# Editing a nanobody against the molybdopterin synthase catalytic subunit

The starting design was a 122-residue nanobody modelled on the molybdopterin synthase catalytic subunit from Pseudomonadota, possibly just one domain of it.

Target: MIRVQQGKFDVGAEMAEICEGDFAVGGIASFVGVVRDTGSGPDGFMTLEHYPGMTERKLADIEQQARARWDLANVLIVHRYGKLAVGEQIVLVITASAHRDAH

Starting design: QVQLVESGGGLVQAGGSLRLSCAASGRTSSIDIMGWFRQAPGKERDIVAAIDPDGGSTYYADSVKGRFTISRDNAKNTVYLQMNSLKPEDTAVYYCNALSLLGLDDPDLQSWGQGTQVTVSS

Folding the sequences together gives this model.
């Protein structure tokens, strides 16, 4: 599943949902990307552009590449856009598999 | 880090043509989408066109469809914007943007060029 959104996400809630009802899952991996301080200090911002349609298709291609390489039961990608403060979460990737080493 | 350098702007009469270039350098393998934006005086920065360098998919704002063409030369890490049938309302600073989704190889996610001025006189 791919979501491109302006709003924040809840990592714990998303991890719980991705595993709901799937008792064959043996491992979950997550990656959370955050806004870095690139010289503006902790009060800085970035405005991340969204290319509607293209962003979603490119993320789907990235998921397909991961599924071609690993046996993944479930995949969630959440990618934010818009004005984001330093330290805010931007990207969540959750992968679920029967193998603990997949991701 | 990705660096972007725009060129090809200038002064042109209405009905004329210009070709903008955006040369990318640095971690160019991390780029997922490239696009052109423009900012007219007193207005917000707006998308003009975008391209997926790997798949060749393109996007155009309605105001430029049929007049502008985005293209790429992956060997040179360069994206072009061919602007035909230019109108005074196309006058703006044109910016190149590069987006690296997920940030796995480049945590900055996004890079902007310095901009190139396009002025269309009537």
């Amino acid at each position: 599943m791919i979501r491109v959104q302006q709003g924040k996400f809840d990592v714990g809630a998303e991890m719980a949902e991705i595993c709901e009802g799937d008792f064959a899952v043996g491992g979950i991996a997550s990656f959370v990307g955050v806004v870095r301080d690139t010289g503006s200090g902790p009060d800085g911002f970035m405005t991340l552009e969204h290319y509607p349609g293209m962003t979603e298709r490119k993320l789907a291609d990235i998921e397909q590449q991961a599924r071609a390489r690993w046996d993944l039961a479930n995949v969630l990608i959440v990618h934010r856009y818009g004005k984001l403060a330093v330290g805010e979460q931007i990207v969540l990737v959750i992968t679920a598999s029967a193998h603990r080493d997949a991701h | 880090q990705v660096q972007l350098v725009e060129s090809g702007g200038g002064l042109v009469q209405a009905g004329g043509s210009l070709r903008l270039s955006c040369a990318a350098s640095g971690r160019t393998s991390s780029i997922d989408i490239m696009g052109w934006f423009r900012q007219a005086p007193g207005k917000e920065r707006d998308i003009v066109a975008a391209i997926d360098p790997d798949g060749g998919s393109t996007y155009y704002a309605d105001s430029v469809k049929g007049r502008f063409t985005i293209s790429r030369d992956n060997a040179k890490n360069t994206v072009y914007l061919q602007m035909n049938s230019l109108k005074p309302e196309d006058t703006a600073v044109y910016y190149c943007n590069a987006l690296s989704l997920l940030g796995l190889d480049d945590p900055d996610l996004q890079s902007w060029g310095q901009g190139t001025q396009v002025t269309v006189s009537s």

All structures and outcomes here were computed, and none was tested experimentally. Numbering is sequential along each chain, with no antibody scheme applied, and edits always refer to the binder.

The binder enclosed target Y51 with I33, F37, I47, A50 and L99, and hydrogen-bonded to it through N97. In CDR3, L102 lay against target L59, I62, V91 and V93, and L109 against target L48 and I90. In CDR2, D52 and D54 formed salt bridges with target K58. Each step edited the incumbent, the best design so far.

## Step 1: I33Q/Y59A

Following I33Q/Y59A, the binder was predicted to bind less tightly. In CDR1, I33 had covered target Y51 and M54, while Y59 in CDR2 only grazed that methionine. The variant could not be placed reliably, so a cost from losing nonpolar cover was only an inference.

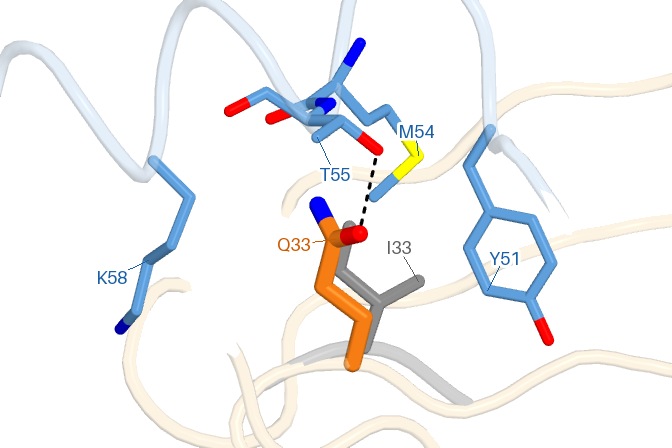
I33Q beside target Y51, M54, T55 and K58, with the old side chain gray, the new one orange and target residues blue. Only one of the repeated predictions is pictured each time, with dashes for its possible hydrogen bonds; the text counts only contacts that most of the models share.

## Step 2: D32L/A50W

The binder bearing D32L/A50W fell far below the incumbent in the prediction. D32 had rested on target K58, and A50 on target Y51 and M54. No dependable pose emerged. Tryptophan may have been too large for alanine's space, though neither edit was tested alone.

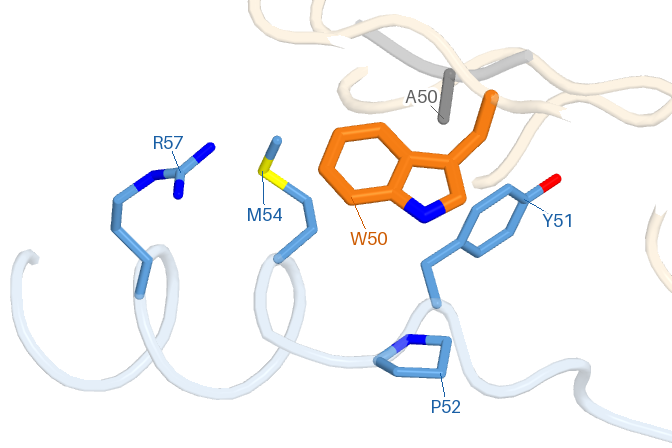
A50W with target Y51, P52, M54 and R57.

## Step 3: D54S/L102D

The binder with D54S/L102D was expected to underperform the incumbent. S54 lost the salt bridge to target K58. D102 only brushed target I62, giving up leucine's hydrophobic packing and its backbone hydrogen bond to target H79. A carboxylate is costly to bury, which probably made it a poor match for this patch.

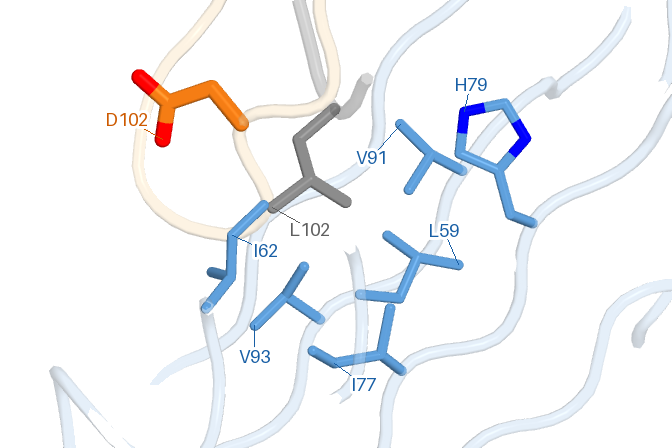
L102D with target L59, I62, H79, V91 and V93.

## Step 4: D32Y/L109F

Against the target, the D32Y/L109F variant was predicted to perform about on par with the incumbent. F109 kept target I90 and exchanged target L48 for V91. Y32 left target K58, and the D54 salt bridge disappeared, as did a like-charge approach between binder D52 and target D61. Gains and losses may have cancelled, and the starting design stayed.

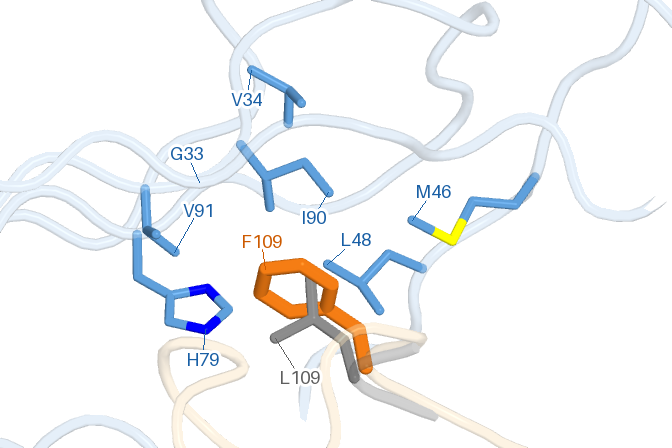
L109F with target G33, L48, I90 and V91.

## Step 5: L102F/L109Y

Evaluated L102F/L109Y: predicted binding was stronger, and this became the incumbent. F102 kept leucine's partners, target L59, I62, V91 and V93, plausibly filling the patch more fully. Y109 lay on target I90 and G33, where the lack of a side chain can leave room for a ring. The backbone hydrogen bond to target H79 passed to binder L101, and binder Y59 settled onto target M54.

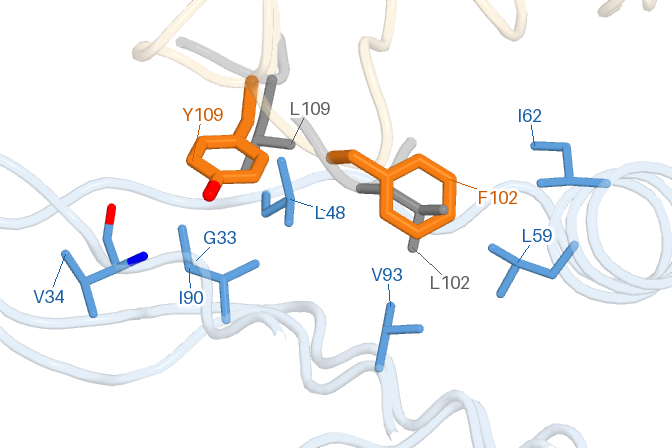
L102F/L109Y with target G33, L59, I62, I90 and V93.

## Step 6: I33F/I51V

Note on I33F/I51V: computed binding went up, and both edits were carried forward. F33 retained target Y51, M54 and T55 and also reached K58, while V51, like the isoleucine, hardly met target M54. Binder G35 and N97 gained backbone hydrogen bonds to target Y51. The broader ring seemed the likelier contributor, but its effect was not isolated.

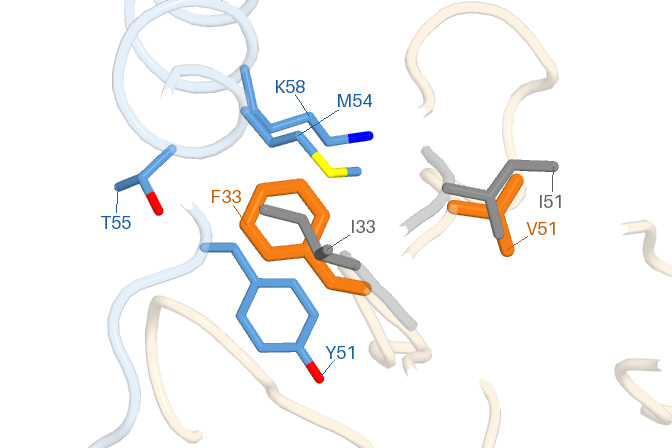
I33F/I51V with target Y51, M54, T55 and K58.

## Step 7: D54Y/L101R

Following D54Y/L101R, the binder was expected to bind far less tightly. D54 had paired with target K58, and L101 had packed against target K58 and H79. No reliable pose was found. Removing an acid while adding a positive charge near that lysine may have caused repulsion.

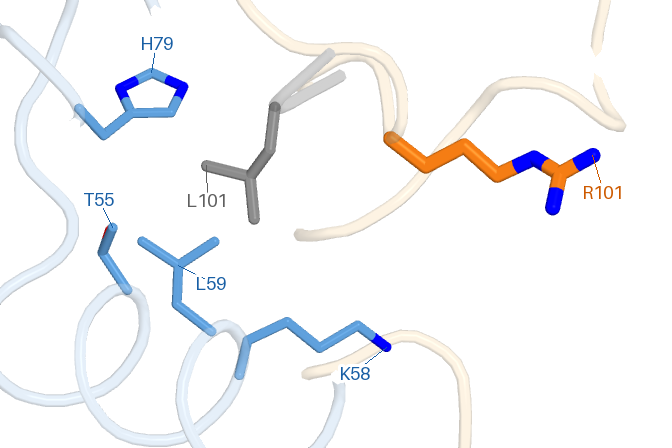
L101R laid onto the earlier design's pose, with target T55, K58, L59 and H79.

## Step 8: D52E/L101F

The binder bearing D52E/L101F greatly underperformed the incumbent in the model. E52 lay on target M54, and both CDR2 salt bridges to target K58 vanished, although binder D32 formed one. F101 added target T55, but its neighbour F102 lost target V91 and V93. The larger side chains may have displaced useful contacts.

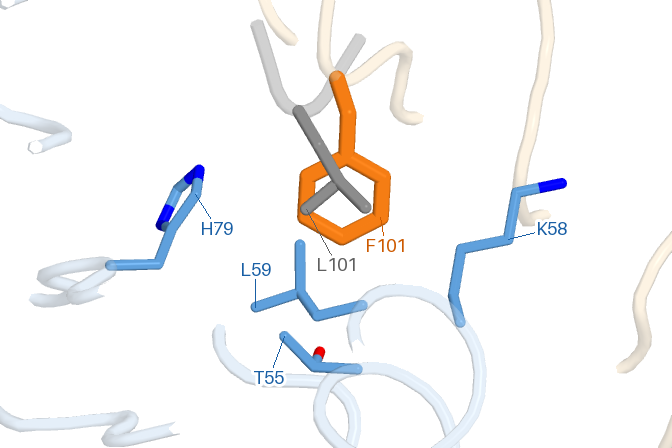
L101F with target T55, K58, L59 and H79.

## Step 9: D54Q/Y109F

The binder with D54Q/Y109F was predicted to outbind the incumbent and replaced it. Y109 had been touching target M46 and I90; F109 lay on target G33, I90 and V91, and binder Q110 picked up the methionine. Shedding the hydroxyl may have suited this nonpolar surface. Q54 only skimmed target K58, so the D54 salt bridge was dispensable in this combination.

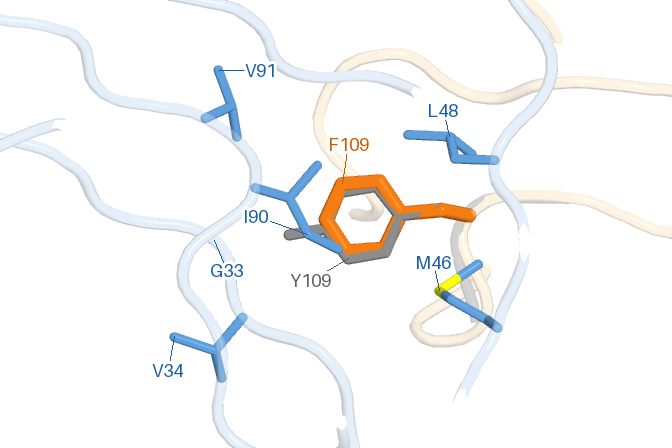
Y109F with target G33, M46, I90 and V91.

## Step 10: G35S/P107Y

Against the target, the G35S/P107Y variant was computed to perform worse than the incumbent. S35 still hydrogen-bonded to target Y51, but binder N97 lost its backbone bond to that tyrosine. Y107 scarcely reached target R36, where proline had packed, and binder Q110 lost its bond to the target E49 backbone. Either edit could have loosened the fit.

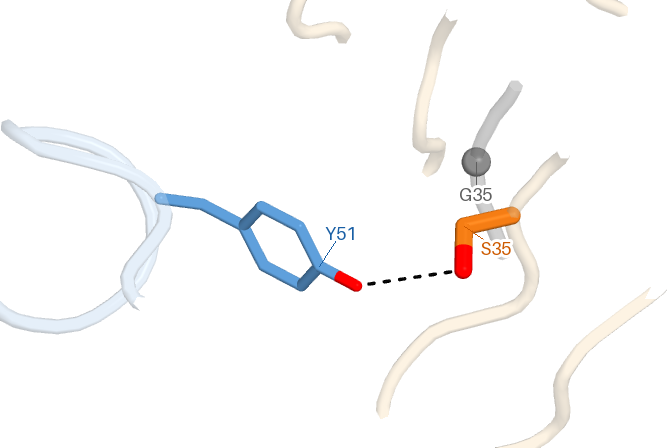
G35S with target Y51.

## Step 11: L99W/F109L

Evaluated L99W/F109L: modelled binding was far weaker than the incumbent's. W99 kept target Y51 but lost L48, and L109 made no lasting contact. The backbone bonds from binder G35 and N97 to target Y51 also went. Crowding at the tyrosine and loss of the ring at 109 were both plausible causes.

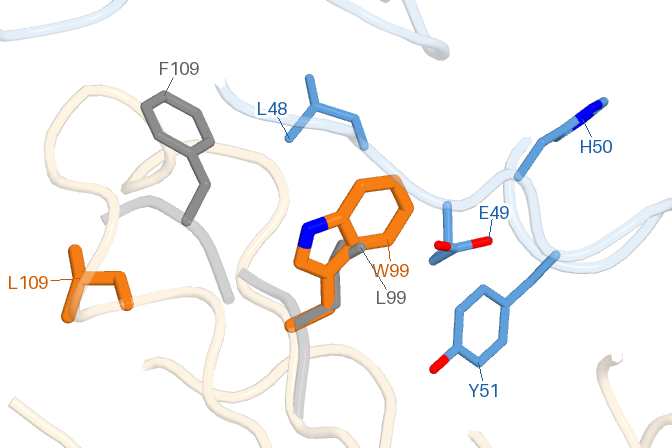
L99W/F109L, the old binder laid onto the new pose, with target L48, E49, H50 and Y51.

## Step 12: L101Y/Q110K

Note on L101Y/Q110K: predicted binding went down sharply. Q110 had packed against target M46 and L48 and bonded to the backbone of target T47 and E49; lysine, lacking the amide, kept none of this. Y101 lost the backbone bond to target H79, and binder F102 lost target F31 and V93. As in step 8, a ring at 101 accompanied poorer packing next door.

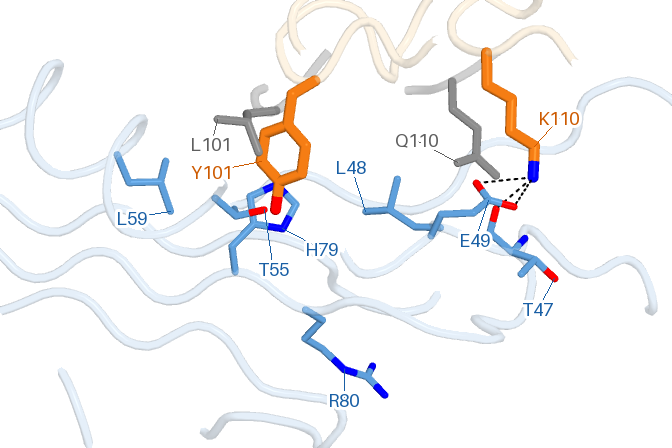
L101Y/Q110K with target T47, L48, E49, T55 and H79.

## Step 13: G35F/S57Y

Following G35F/S57Y, the binder was predicted to hold the target much less tightly. Y57 gained packing against target R57, but F35 found no stable partner, and binder F33, F37 and A50 all came off target Y51. A ring in place of glycine probably obstructed the tyrosine's seat.

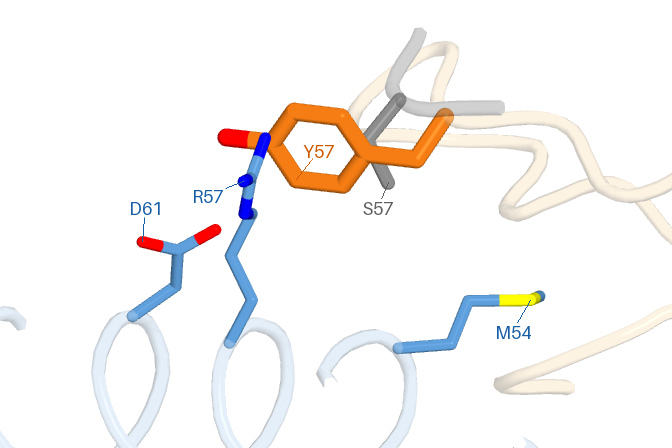
S57Y with target M54, R57 and D61.

## Step 14: Y59P/F109W

The binder bearing Y59P/F109W underperformed the incumbent in the prediction. W109 kept phenylalanine's partners and added target M46 and V34, hydrogen-bonding to the valine's backbone. P59 kept target M54 but lost P52, and binder Q110 lost target M46. Proline may have strained the binder's backbone, or tryptophan's extra contacts may have brought no benefit.

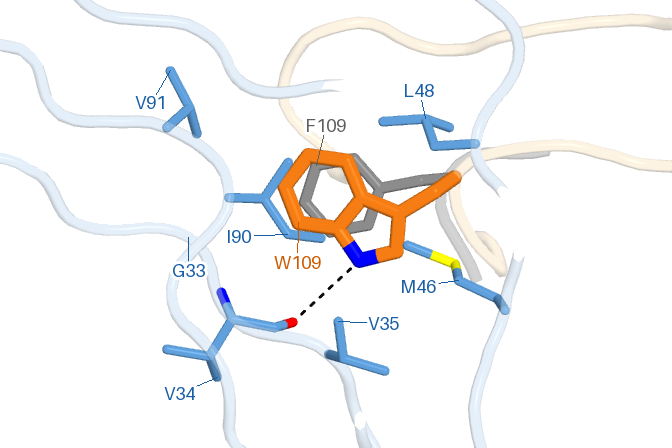
F109W with target G33, V34, M46, I90 and V91.

## Step 15: F33Y/F102V

The binder with F33Y/F102V was expected to trail the incumbent by a wide margin. F33 had lain along target Y51, M54, T55 and K58, and F102 had spanned target F31, L59, I62, V91 and V93. Valine was probably too short for the latter patch, but there was no trustworthy pose, and the new hydroxyl could also have hurt.

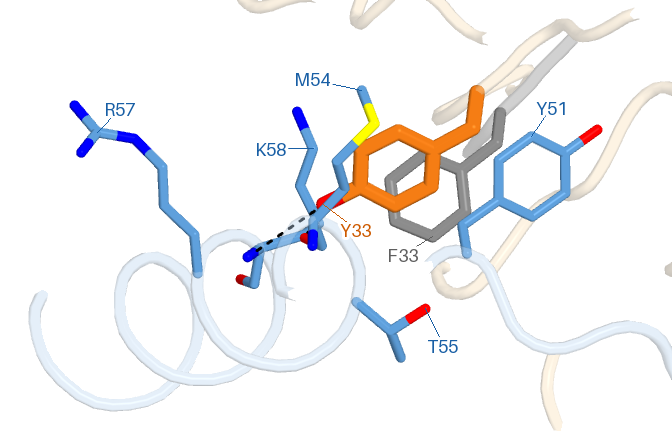
F33Y with target Y51, M54, T55 and K58.

## Step 16: N97R/L99V

Against the target, the N97R/L99V variant performed far worse than the incumbent in the model. R97 traded its hydrogen bonds with target Y51 for a salt bridge to target E49 and a bond to the T47 backbone. V99 kept only target L48, and binder G35 and F37 also lost the tyrosine. The new polar contacts apparently could not compensate.

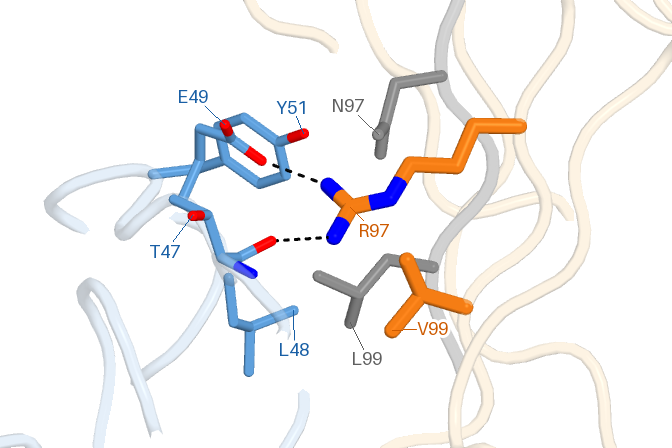
N97R/L99V with target T47, L48, E49 and Y51.

## Step 17: F33Y/F109Y

Evaluated F33Y/F109Y: computed binding was much weaker than the incumbent's. Y33 kept its packing and added hydrogen bonds to the backbone of target M54 and T55, while Y109 exchanged target V91 for M46. Burying hydroxyls can be costly, but tyrosine at 109 had served in earlier incumbents, and the contacts did not explain so large a drop.

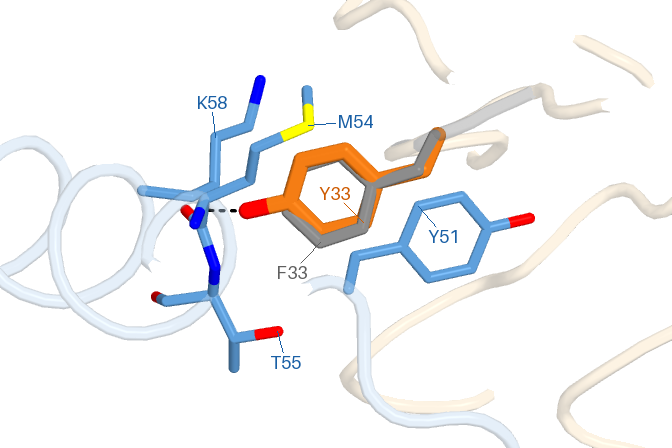
F33Y beside target Y51, M54, T55 and K58.

## Step 18: F33W/S57R

Note on F33W/S57R: expected binding fell steeply. Binder S57 had lightly touched target M54 and R57, so arginine there may have met a like charge. Tryptophan may also have overfilled the site F33 occupied beside target Y51. Without a credible pose, both ideas remained conjecture.

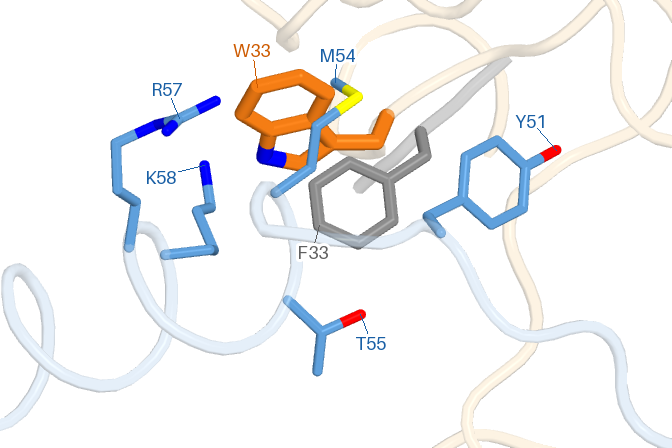
F33W laid onto the earlier design's pose, with target Y51, M54, T55, R57 and K58.

## Step 19: F33V/N97Q

Following F33V/N97Q, the binder was predicted to bind far less tightly. V33 no longer reached target T55 or K58. Q97 still hydrogen-bonded to target Y51, but the backbone bonds to it from binder positions 35 and 97 were gone, and binder L99 lost target L48. Less cover and a longer amide may together have unsettled the tyrosine.

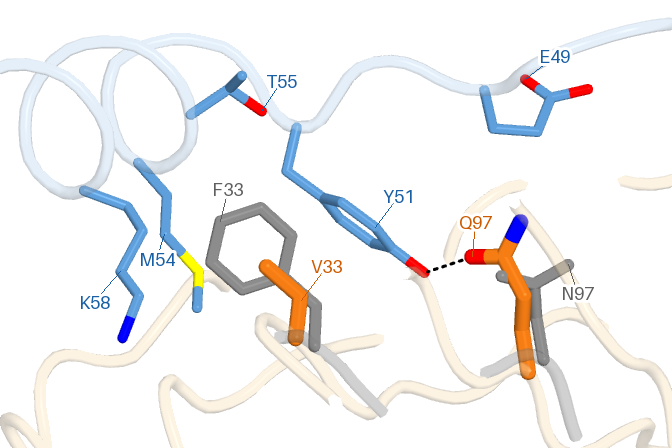
F33V/N97Q with target E49, Y51, M54, T55 and K58.

## The final design: I33F/I51V/D54Q/L102F/L109F

The best design was the incumbent from step 9, built on steps 5 and 6. Its predicted binding was far better than the starting design's, and its interface was modelled with moderate confidence.

Final design: QVQLVESGGGLVQAGGSLRLSCAASGRTSSIDFMGWFRQAPGKERDIVAAVDPQGGSTYYADSVKGRFTISRDNAKNTVYLQMNSLKPEDTAVYYCNALSLFGLDDPDFQSWGQGTQVTVSS

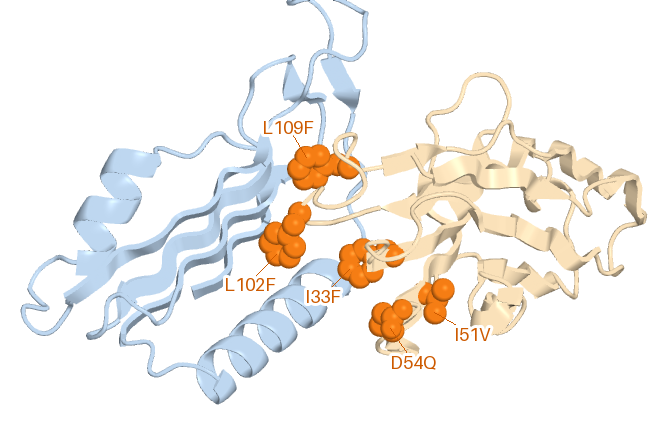
The final complex, with the target pale blue, the binder pale orange and side chains that differ from the start as orange spheres.

## What this target wants

Because edits came in pairs, preferences at single positions remained inferences. The predictions favored a close enclosure of target Y51: small binder residues at G35 and A50, hydrogen bonds from N97 and the G35 backbone, and nonpolar walls from F33, F37, I47 and L99.

They also favored phenylalanine at binder position 33 along the target helix bearing M54 and K58, at 102 on the patch around target L59, I62 and V93, and at 109 over target G33, I90 and V91. Around these, the best design kept D52 paired with target K58, L101 against target H79, and Q110 bonded to the backbone of target T47 and E49.

The predictions went against designs with bulk at binder positions 35, 50 or 99, longer side chains at 97, rings or arginine at 101, a small or charged residue at 102, or lysine at 110. Every variant that replaced F33 also fared worse. Added hydrogen bonds and salt bridges did not rescue designs that disturbed the tyrosine's enclosure or the hydrophobic packing.